# Designing a nanobody against a Rhodococcus DUF6636 protein

The starting design is a 122-residue nanobody (VHH) that contacts a DUF6636 domain-containing protein from Rhodococcus through all three CDRs and some framework. Every structure and outcome here is a computed prediction, with no experimental check.

Target sequence: PVDPARYAAVNDEVGWKSPSGNVYCKLGSTAFSSGCQATDAPVPDGADCDKPPFSADEMSKGFFLDPGKVTPMCFNQGAFGVENAQSLDYNTSISHLGYTCYSRLEAMVCDAGSGHGFVLSMQQATSN

Starting nanobody: QVQLVESGGGVVQAGGSLRLSCAASGSTSNIFVMAWYRQAPGNVRRLVAAILVQNGSTNYEDSVRGRFTISRDNAENTVSLQMNSLKPEDTAIYYCNVRQLLGRGGGTKDSWGQGTQVTVSS

Predicted complex (target, then binder):
Amino acid sequence: PVDPARYAAVNDEVGWKSPSGNVYCKLGSTAFSSGCQATDAPVPDGADCDKPPFSADEMSKGFFLDPGKVTPMCFNQGAFGVENAQSLDYNTSISHLGYTCYSRLEAMVCDAGSGHGFVLSMQQATSN
Amino acid sequence: QVQLVESGGGVVQAGGSLRLSCAASGSTSNIFVMAWYRQAPGNVRRLVAAILVQNGSTNYEDSVRGRFTISRDNAENTVSLQMNSLKPEDTAIYYCNVRQLLGRGGGTKDSWGQGTQVTVSS
Repeated sequence: PVDPARYAAVNDEVGWKSPSGNVYCKLGSTAFSSGCQATDAPVPDGADCDKPPFSADEMSKGFFLDPGKVTPMCFNQGAFGVENAQSLDYNTSISHLGYTCYSRLEAMVCDAGSGHGFVLSMQQATSN
Repeated sequence: QVQLVESGGGVVQAGGSLRLSCAASGSTSNIFVMAWYRQAPGNVRRLVAAILVQNGSTNYEDSVRGRFTISRDNAENTVSLQMNSLKPEDTAIYYCNVRQLLGRGGGTKDSWGQGTQVTVSS
């Protein structure tokens, strides 16, 4: 596990990117402030990504994390970008505010506790 | 700068209703989330309800689910909280919150209102 202070952003937030740059993630204490989004990923089940004026191809894919809840999303904005985001090296993890995310070669995997979480990569966008 | 003006607080009997309103003005571009928080004496400020501007998705504290409804007026950057079936434990200062995206790679900025008192008497 890495020291979350290395990834500090504003206030109590931490943020990072995957080594490939495909996935951006942030963890924070306010609603809709935690999660990951990927430029390239499948549309997650339950996300409504074909609403005008945007199509699924025009949006990034990912998930919000909240206490006891994972919400699949297509994003029309960069919700989890931080300036000069550092990479979370493969085979490392970060824990902050009760969330844990693992940077794996095959995917970013985040756990919100209580059995909820997601897997996000170019090939997979699933949650439980 | 975003300026937030809350209204609608006050004193109400248990079982009653109140509607809080918050208008955002000033530099309101890129508003991403609008929310209501509350703080009872001696406690930290905690989320009551939030609404995502992109698609209207909502998030509620468990104790208010089914009693409170957050809504947003897309045209006016106004967020409201309809509070029904009020209980004495809902007594708190209620704060409006707006989160803006600061553009590519710049993160987010939270703005807060001054708060409006809600008091629910038995």

Numbering runs sequentially along each chain, without an antibody scheme. The binder's Val33, Ala50, Leu52 and Asn59 gather around the target's Phe32, a loop residue, while framework Leu47 rests on target Ala31. Binder Phe32, which happens to share that name, lies against target Phe64 and Ala79. In CDR3, Arg99 forms a salt bridge with target Glu13, and Leu101 meets target Gln77.

Each step makes substitutions in the binder and is compared with the parent sequence, meaning the best design so far.

## Step 1: p.Gln54Glu, p.Ser57Asn, p.Leu102Tyr and p.Thr108Ser

In CDR2, Gln54 hydrogen-bonds to the backbone of target Cys74 and leans on Asn76, while Ser57 grazes target Phe32. In CDR3, Leu102 has no stable contact and Thr108 skims target Val10, Glu13 and Lys26.

Once these substitutions are introduced, the predicted interaction weakens, so the parent sequence stays. Glu54 trades its old contacts for a salt bridge with target Lys51, and the other new residues make little or no contact. Losing the backbone bond may be the cost, but no substitution is isolated.

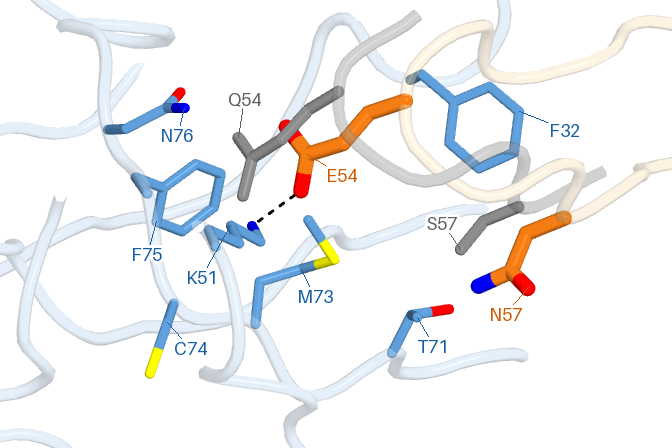
p.Gln54Glu and p.Ser57Asn near target Phe32, Lys51, Cys74 and Asn76, with old side chains gray, new ones orange and target residues blue. Each close-up shows one of several predicted models, with close polar atoms joined by dashes; only those that persist from model to model count as bonds in the text.

## Step 2: p.Ala50Met

Ala50, in CDR2, sits against target Phe32. Honestly, the p.Ala50Met mutant looks like a big step backward in the prediction, and it is dropped. No reliable binding arrangement emerges. Methionine probably needs room that the target's ring already occupies.

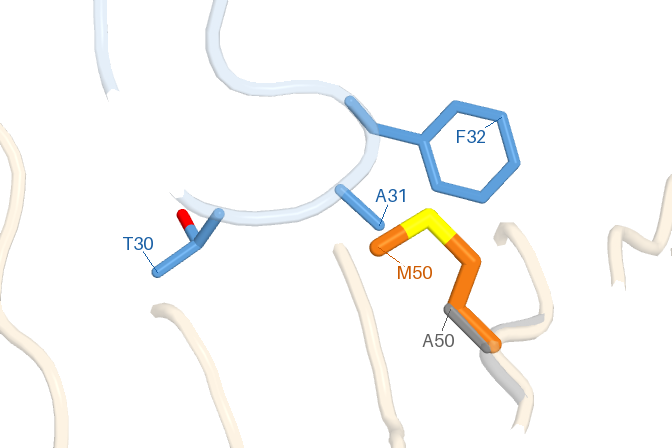
p.Ala50Met, overlaid on the parent pose, beside target Thr30, Ala31 and Phe32.

## Step 3: p.Leu52Arg, p.Asn55Gly, p.Gly105Ile and p.Gly106Ala

In CDR2, Leu52 nestles among target Phe32, Phe64 and Met73, and Asn55 brushes Met73. In CDR3, Gly105 lightly meets target Val82 and Glu83, while Gly106 has no lasting partner.

This set is worth a look, because it severely impairs predicted binding. The variant cannot be placed with confidence and is discarded. A charged arginine in a hydrophobic patch is one suspect, although the other substitutions could contribute.

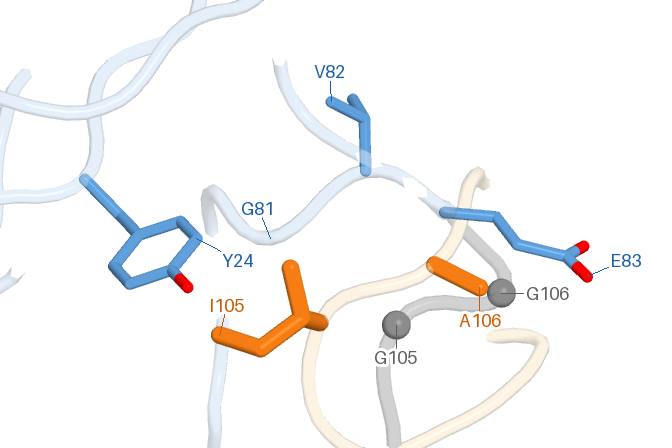
p.Gly105Ile and p.Gly106Ala, overlaid on the parent pose, near target Gly81, Val82 and Glu83.

## Step 4: p.Asn30Thr and p.Ala50Met

Asn30, in CDR1, just reaches target Gln77, and Ala50 adjoins target Phe32. In this model, the pair appears to leave the binder much worse at binding, and neither is kept. The pose is again uncertain. Methionine does this alone, so we learn little about Thr30 in the binder beyond its failure to compensate.

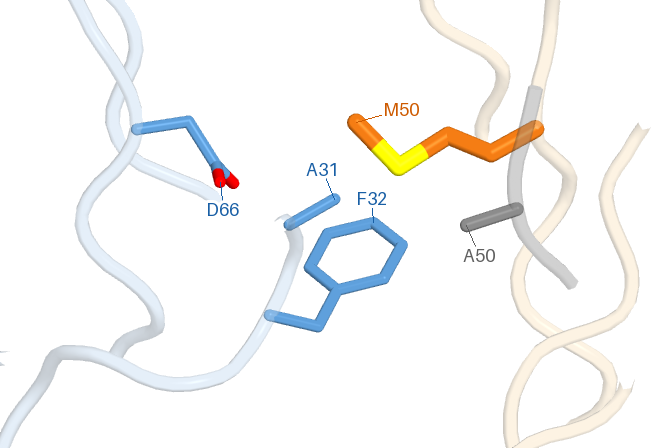
p.Ala50Met with target Ala31, Phe32 and Asp66.

## Step 5: p.Phe32Leu

The binder's Phe32, in CDR1, lies against target Phe64 and Ala79. The predicted interaction is essentially unaffected by p.Phe32Leu, and the parent sequence stays. Leucine gives up that packing and only grazes target Phe32, which suggests the binder's ring is dispensable in this background.

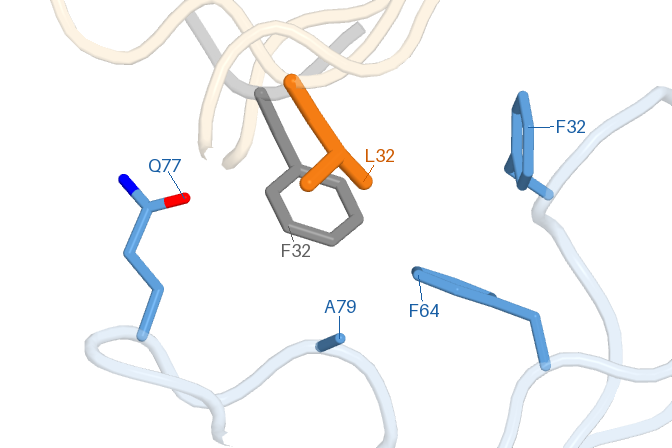
p.Phe32Leu among target Phe32, Phe64, Gln77 and Ala79.

## Step 6: p.Ser57His

Ser57 has only a glancing contact with target Phe32. Once p.Ser57His is introduced, the modelled interaction persists about unaltered, so it is not adopted. Histidine settles against target Phe32 and Thr71, and framework Tyr37 gains a hydrogen bond to the backbone of target Ala31. Extra contacts evidently need not bring a benefit.

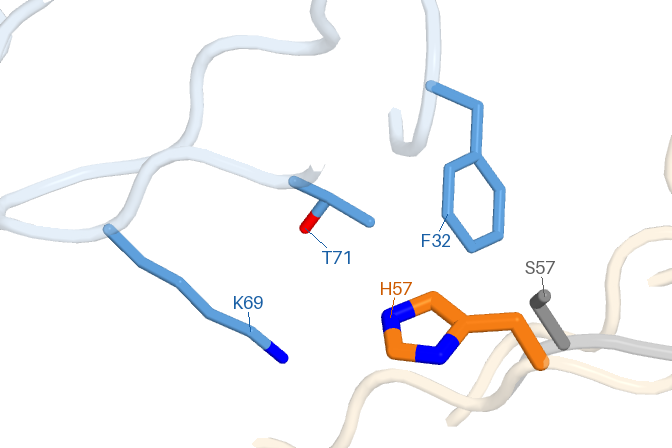
p.Ser57His near target Phe32, Lys69 and Thr71.

## Step 7: p.Asn55Asp and p.Gly107Tyr

Asn55 brushes target Met73, and Gly107, in CDR3, brushes target Gly81. Honestly, this mutant looks like an improvement in the prediction, and it becomes the parent sequence.

Tyr107 rests on target Val10, while Asp55 still only skims Met73. Binder Tyr37 bonds to the target's Ala31 backbone, and binder Arg99 meets target Ser33. Covering valine with an aromatic ring is a plausible gain, but the credit cannot be divided.

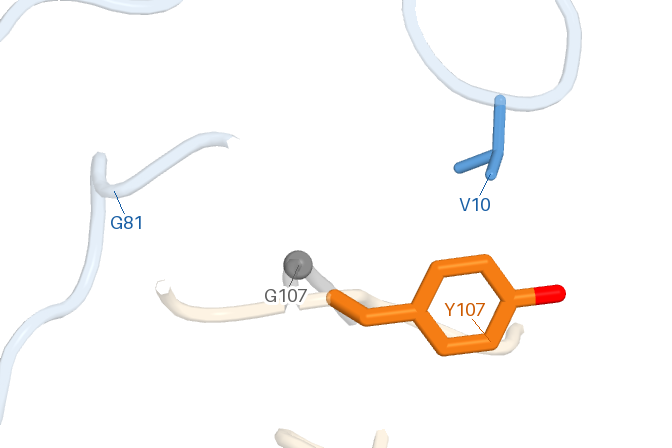
p.Gly107Tyr beside target Val10 and Gly81.

## Step 8: p.Thr58Tyr

In the current parent sequence, CDR2 Thr58 only grazes target Phe32. p.Thr58Tyr is worth a look, because it improves predicted binding, and it is carried forward.

Tyrosine's own contacts, with target Phe32 and Lys69, are too light to explain that. Binder Asp55, however, now forms a salt bridge with target Lys51, so the benefit may come indirectly from how CDR2 settles.

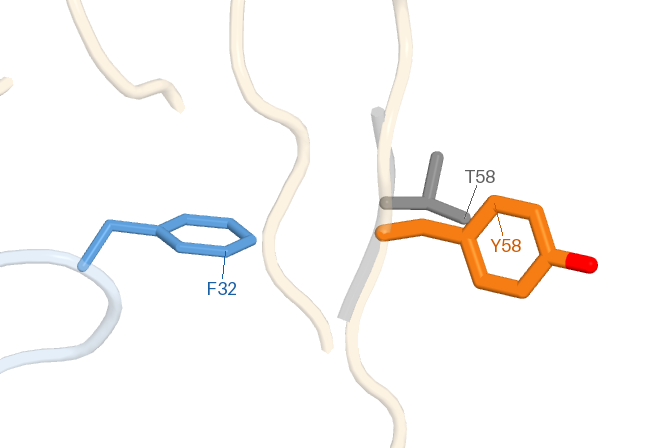
p.Thr58Tyr near target Phe32.

## Step 9: p.Leu52Ile

Leu52 sits among target Phe32, Phe64 and Met73. In this model, p.Leu52Ile appears to leave the binder far worse at binding, and leucine stays.

Isoleucine touches the same residues, so the contacts don't explain the drop. It branches closer to the backbone, which may spoil the fit or the shape of CDR2. Hydrophobicity alone seems insufficient here.

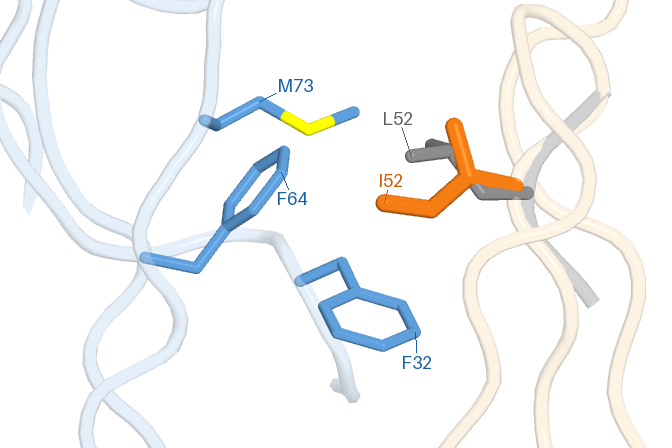
p.Leu52Ile with target Phe32, Phe64 and Met73.

## Step 10: p.Gly106Arg and p.Tyr107Phe

The backbone of Gly106 now hydrogen-bonds to target Lys26, and Tyr107 lies on target Val10 and Glu83. The predicted interaction suffers badly with this pair, which is set aside.

There is no dependable pose to inspect. Arginine would bring bulk and positive charge near the lysine, while phenylalanine lacks tyrosine's hydroxyl. Either could matter.

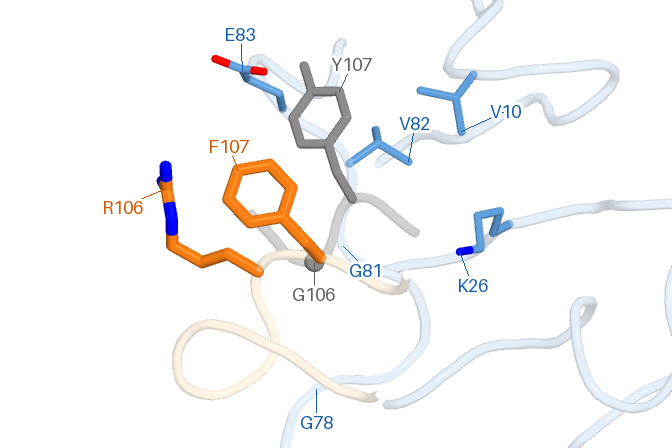
p.Gly106Arg and p.Tyr107Phe near target Val10, Lys26, Val82 and Glu83.

## Step 11: p.Gly106Ala

Gly106 contacts target Lys26 through its backbone. Once p.Gly106Ala is introduced, the predicted interaction strengthens, giving a new parent sequence.

Ala106 tucks against target Val82 and Glu83. Binder Gly105 takes over the Lys26 bond, and binder Arg104 pairs backbone to backbone with target Gly81. A methyl group probably fills a small space and steadies the loop. The same substitution is part of step 3, a reminder that a losing set can hide a useful member.

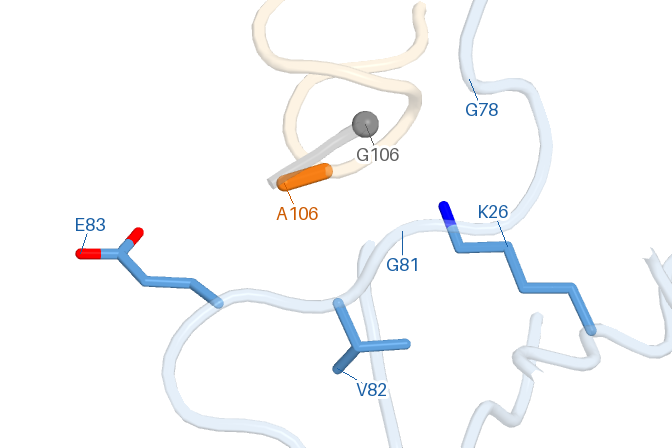
p.Gly106Ala near target Lys26, Gly81, Val82 and Glu83.

## Step 12: p.Arg104Asn and p.Gly105Leu

Arg104 leans on target Gly78 and bonds to the Gly81 backbone, while the Gly105 backbone bonds to target Lys26. Honestly, this mutant looks like a major step backward in the model, and it is not retained.

Asn104 loses stable contact, and Leu105 only skims target Gly78 and Gly81. Binder Ala106 leaves target Val82, and binder Tyr107 loses a hydrogen bond to target Glu83. The loop seems to shift, perhaps because leucine cannot fit where glycine does, though neither substitution is isolated.

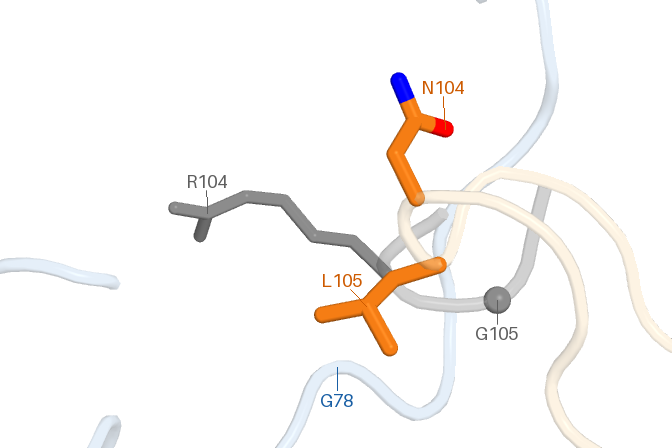
p.Arg104Asn and p.Gly105Leu near target Gly78, with the old binder overlaid on the new pose.

## Step 13: p.Phe32Leu, p.Tyr58His, p.Arg104Trp and p.Ala106Asn

Binder Phe32 rests on target Phe64, Gln77 and Ala79, and Tyr58 grazes target Phe32. Arg104 meets target Gly78 and Gly81, while Ala106 meets target Val82 and Glu83.

This combination is worth a look, because it sharply impairs predicted binding. It yields no trustworthy pose and is dropped. Leu32 is neutral in step 5, so suspicion leans toward the others, particularly the larger residues in the close-fitting CDR3.

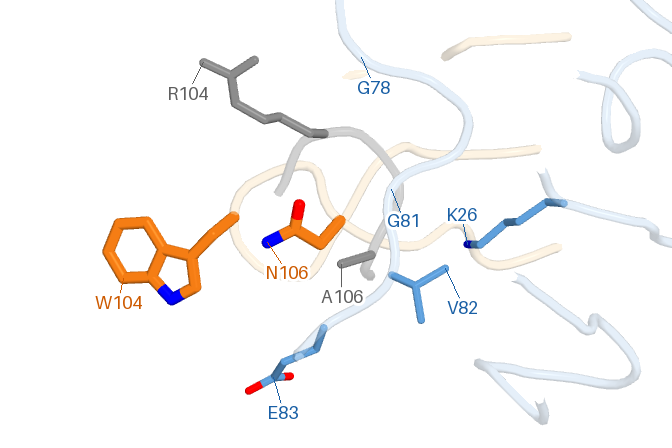
p.Arg104Trp and p.Ala106Asn, overlaid on the parent pose, near target Gly78, Gly81, Val82 and Glu83.

## Step 14: p.Leu101Pro

Leu101, in CDR3, now lies against target Ala79. In this model, p.Leu101Pro appears to leave the binder much worse at binding, so the parent sequence stands.

Proline contacts target Gln77 instead. Binder Arg99 loses its salt bridge with target Glu13, Arg104 its bond to target Gly81, and Asn59 its contact with target Phe32. Proline's constrained backbone likely redirects the loop, with effects well beyond its own position.

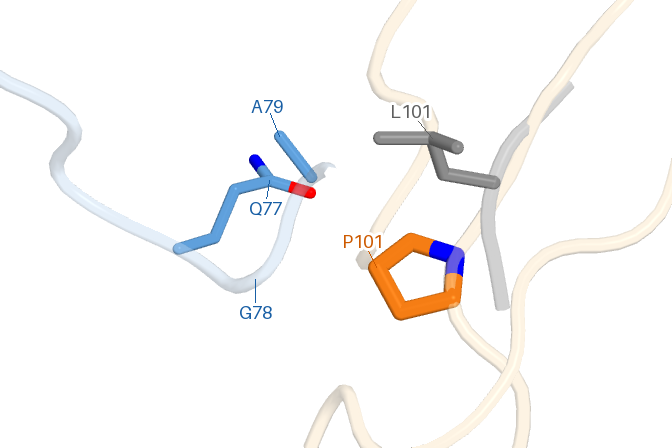
p.Leu101Pro beside target Gln77, Gly78 and Ala79.

## Step 15: p.Phe32Tyr, p.Tyr58Thr, p.Gly103Arg and p.Arg104Asp

Binder Phe32 contacts target Phe64, Gln77 and Ala79, and Tyr58 brushes target Phe32. Gly103 has no regular partner, while Arg104 engages target Gly78 and Gly81. The predicted interaction benefits, and this variant becomes the parent sequence, undoing step 8 along the way.

Tyr32 keeps the ring's contacts, and Thr58 stays peripheral. Arg103 forms a salt bridge with target Glu83, which binder Tyr107 releases. Asp104 retains the old contacts and adds a hydrogen bond to the target's Gly78 backbone. Binder Asn59, Thr108 and Asp110 gain hydrogen bonds to target Asp66, Asn11 and Thr30, respectively. Better placement of CDR3 charges is a reasonable reading, though only the set is tested.

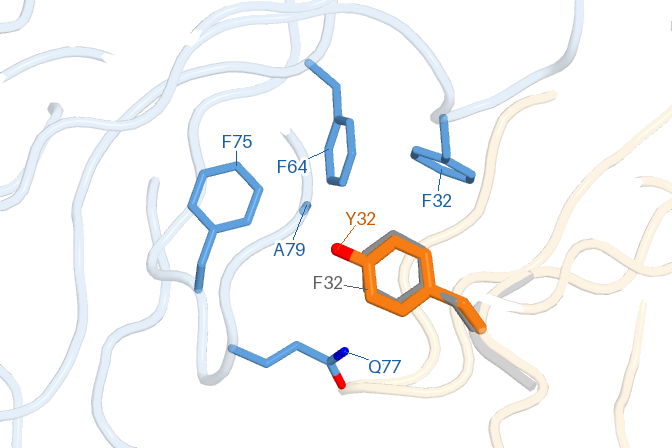
p.Phe32Tyr among target Phe32, Phe64, Gln77 and Ala79.

## Step 16: p.Val33Phe and p.Ser57Arg

Val33, in CDR1, presses against target Phe32, and Ser57 skims target Phe32 and Met73. Once both substitutions are introduced, the predicted interaction weakens greatly, and they are discarded.

The binder has no convincing placement. Phenylalanine may crowd the target's ring, as methionine seems to at position 50. Position 57 tolerates histidine, but arginine's length and charge could also be responsible.

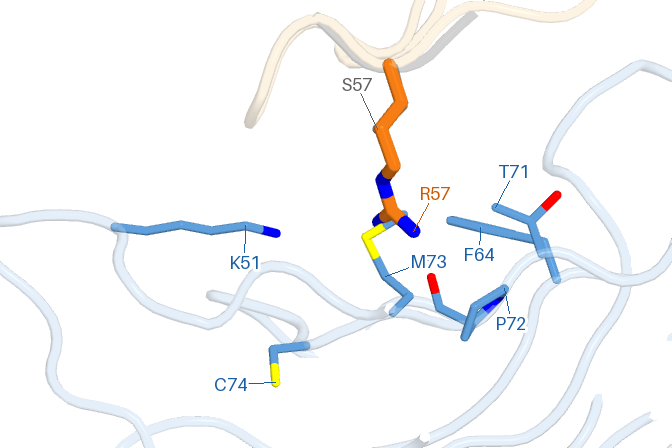
p.Ser57Arg, overlaid on the parent pose, near target Lys51, Phe64, Thr71 and Met73.

## Step 17: p.Gly105Thr

Gly105 hydrogen-bonds through its backbone to target Lys26. Honestly, the p.Gly105Thr mutant looks like a large step backward in the prediction, and glycine stays.

No credible pose remains. This single substitution agrees with the isoleucine and leucine variants, suggesting that the position needs glycine's small size or backbone freedom.

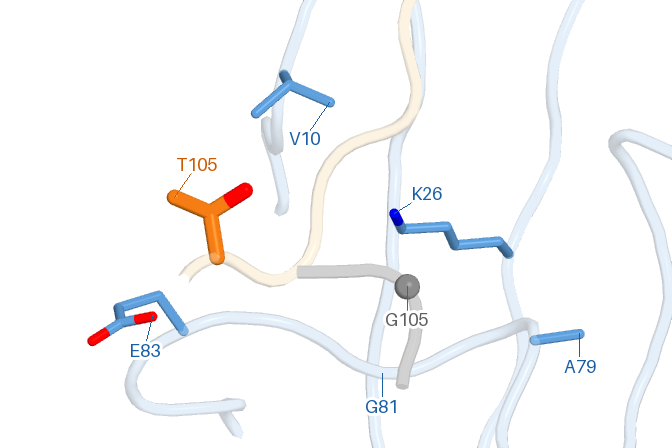
p.Gly105Thr, overlaid on the parent pose, near target Val10, Lys26, Gly81 and Glu83.

## What this target wants from a binder

The best design comes from step 15 and carries p.Phe32Tyr, p.Asn55Asp, p.Gly103Arg, p.Arg104Asp, p.Gly106Ala and p.Gly107Tyr. It is predicted to bind far better than the start, with a confidently modelled interface.

Final nanobody: QVQLVESGGGVVQAGGSLRLSCAASGSTSNIYVMAWYRQAPGNVRRLVAAILVQDGSTNYEDSVRGRFTISRDNAENTVSLQMNSLKPEDTAIYYCNVRQLLRDGAYTKDSWGQGTQVTVSS

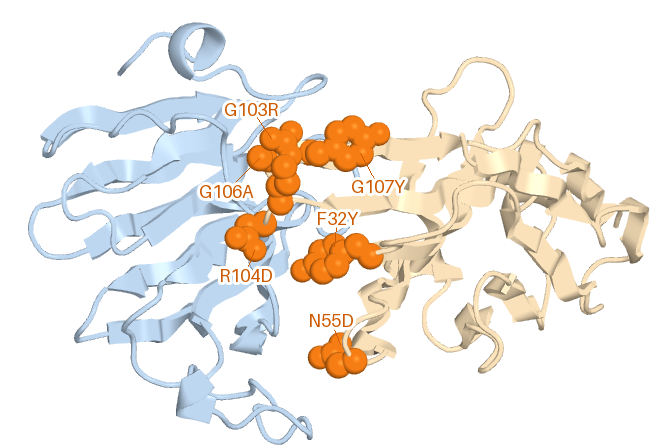
The whole final complex, with the target pale blue, the binder pale orange and side chains that differ from the start as orange spheres.

The predictions favor a snug hydrophobic seat for target Phe32, built from binder Val33, Ala50 and Leu52, with the leucine also reaching target Phe64 and Met73. Binder position 32 accepts a ring, although leucine is tolerated in the starting background. Around this core, binder Gln54 and Asn59 supply hydrogen bonds, and Asp55 pairs with target Lys51.

In CDR3, the predictions favor Leu101 against target Ala79, glycine at 105 and alanine at 106, with backbone bonds to target Lys26 and Gly81. The best design also pairs binder Arg99 with target Glu13 and Arg103 with target Glu83. Those arginines are not tested singly, nor are Asp55, Asp104 and Tyr107.

The predictions argue against extra bulk at binder position 50, replacing Leu52 even with isoleucine, proline at 101, and side chains at 105. Large residues at 33 and 106 are also suspect, though that evidence comes only from combined substitutions.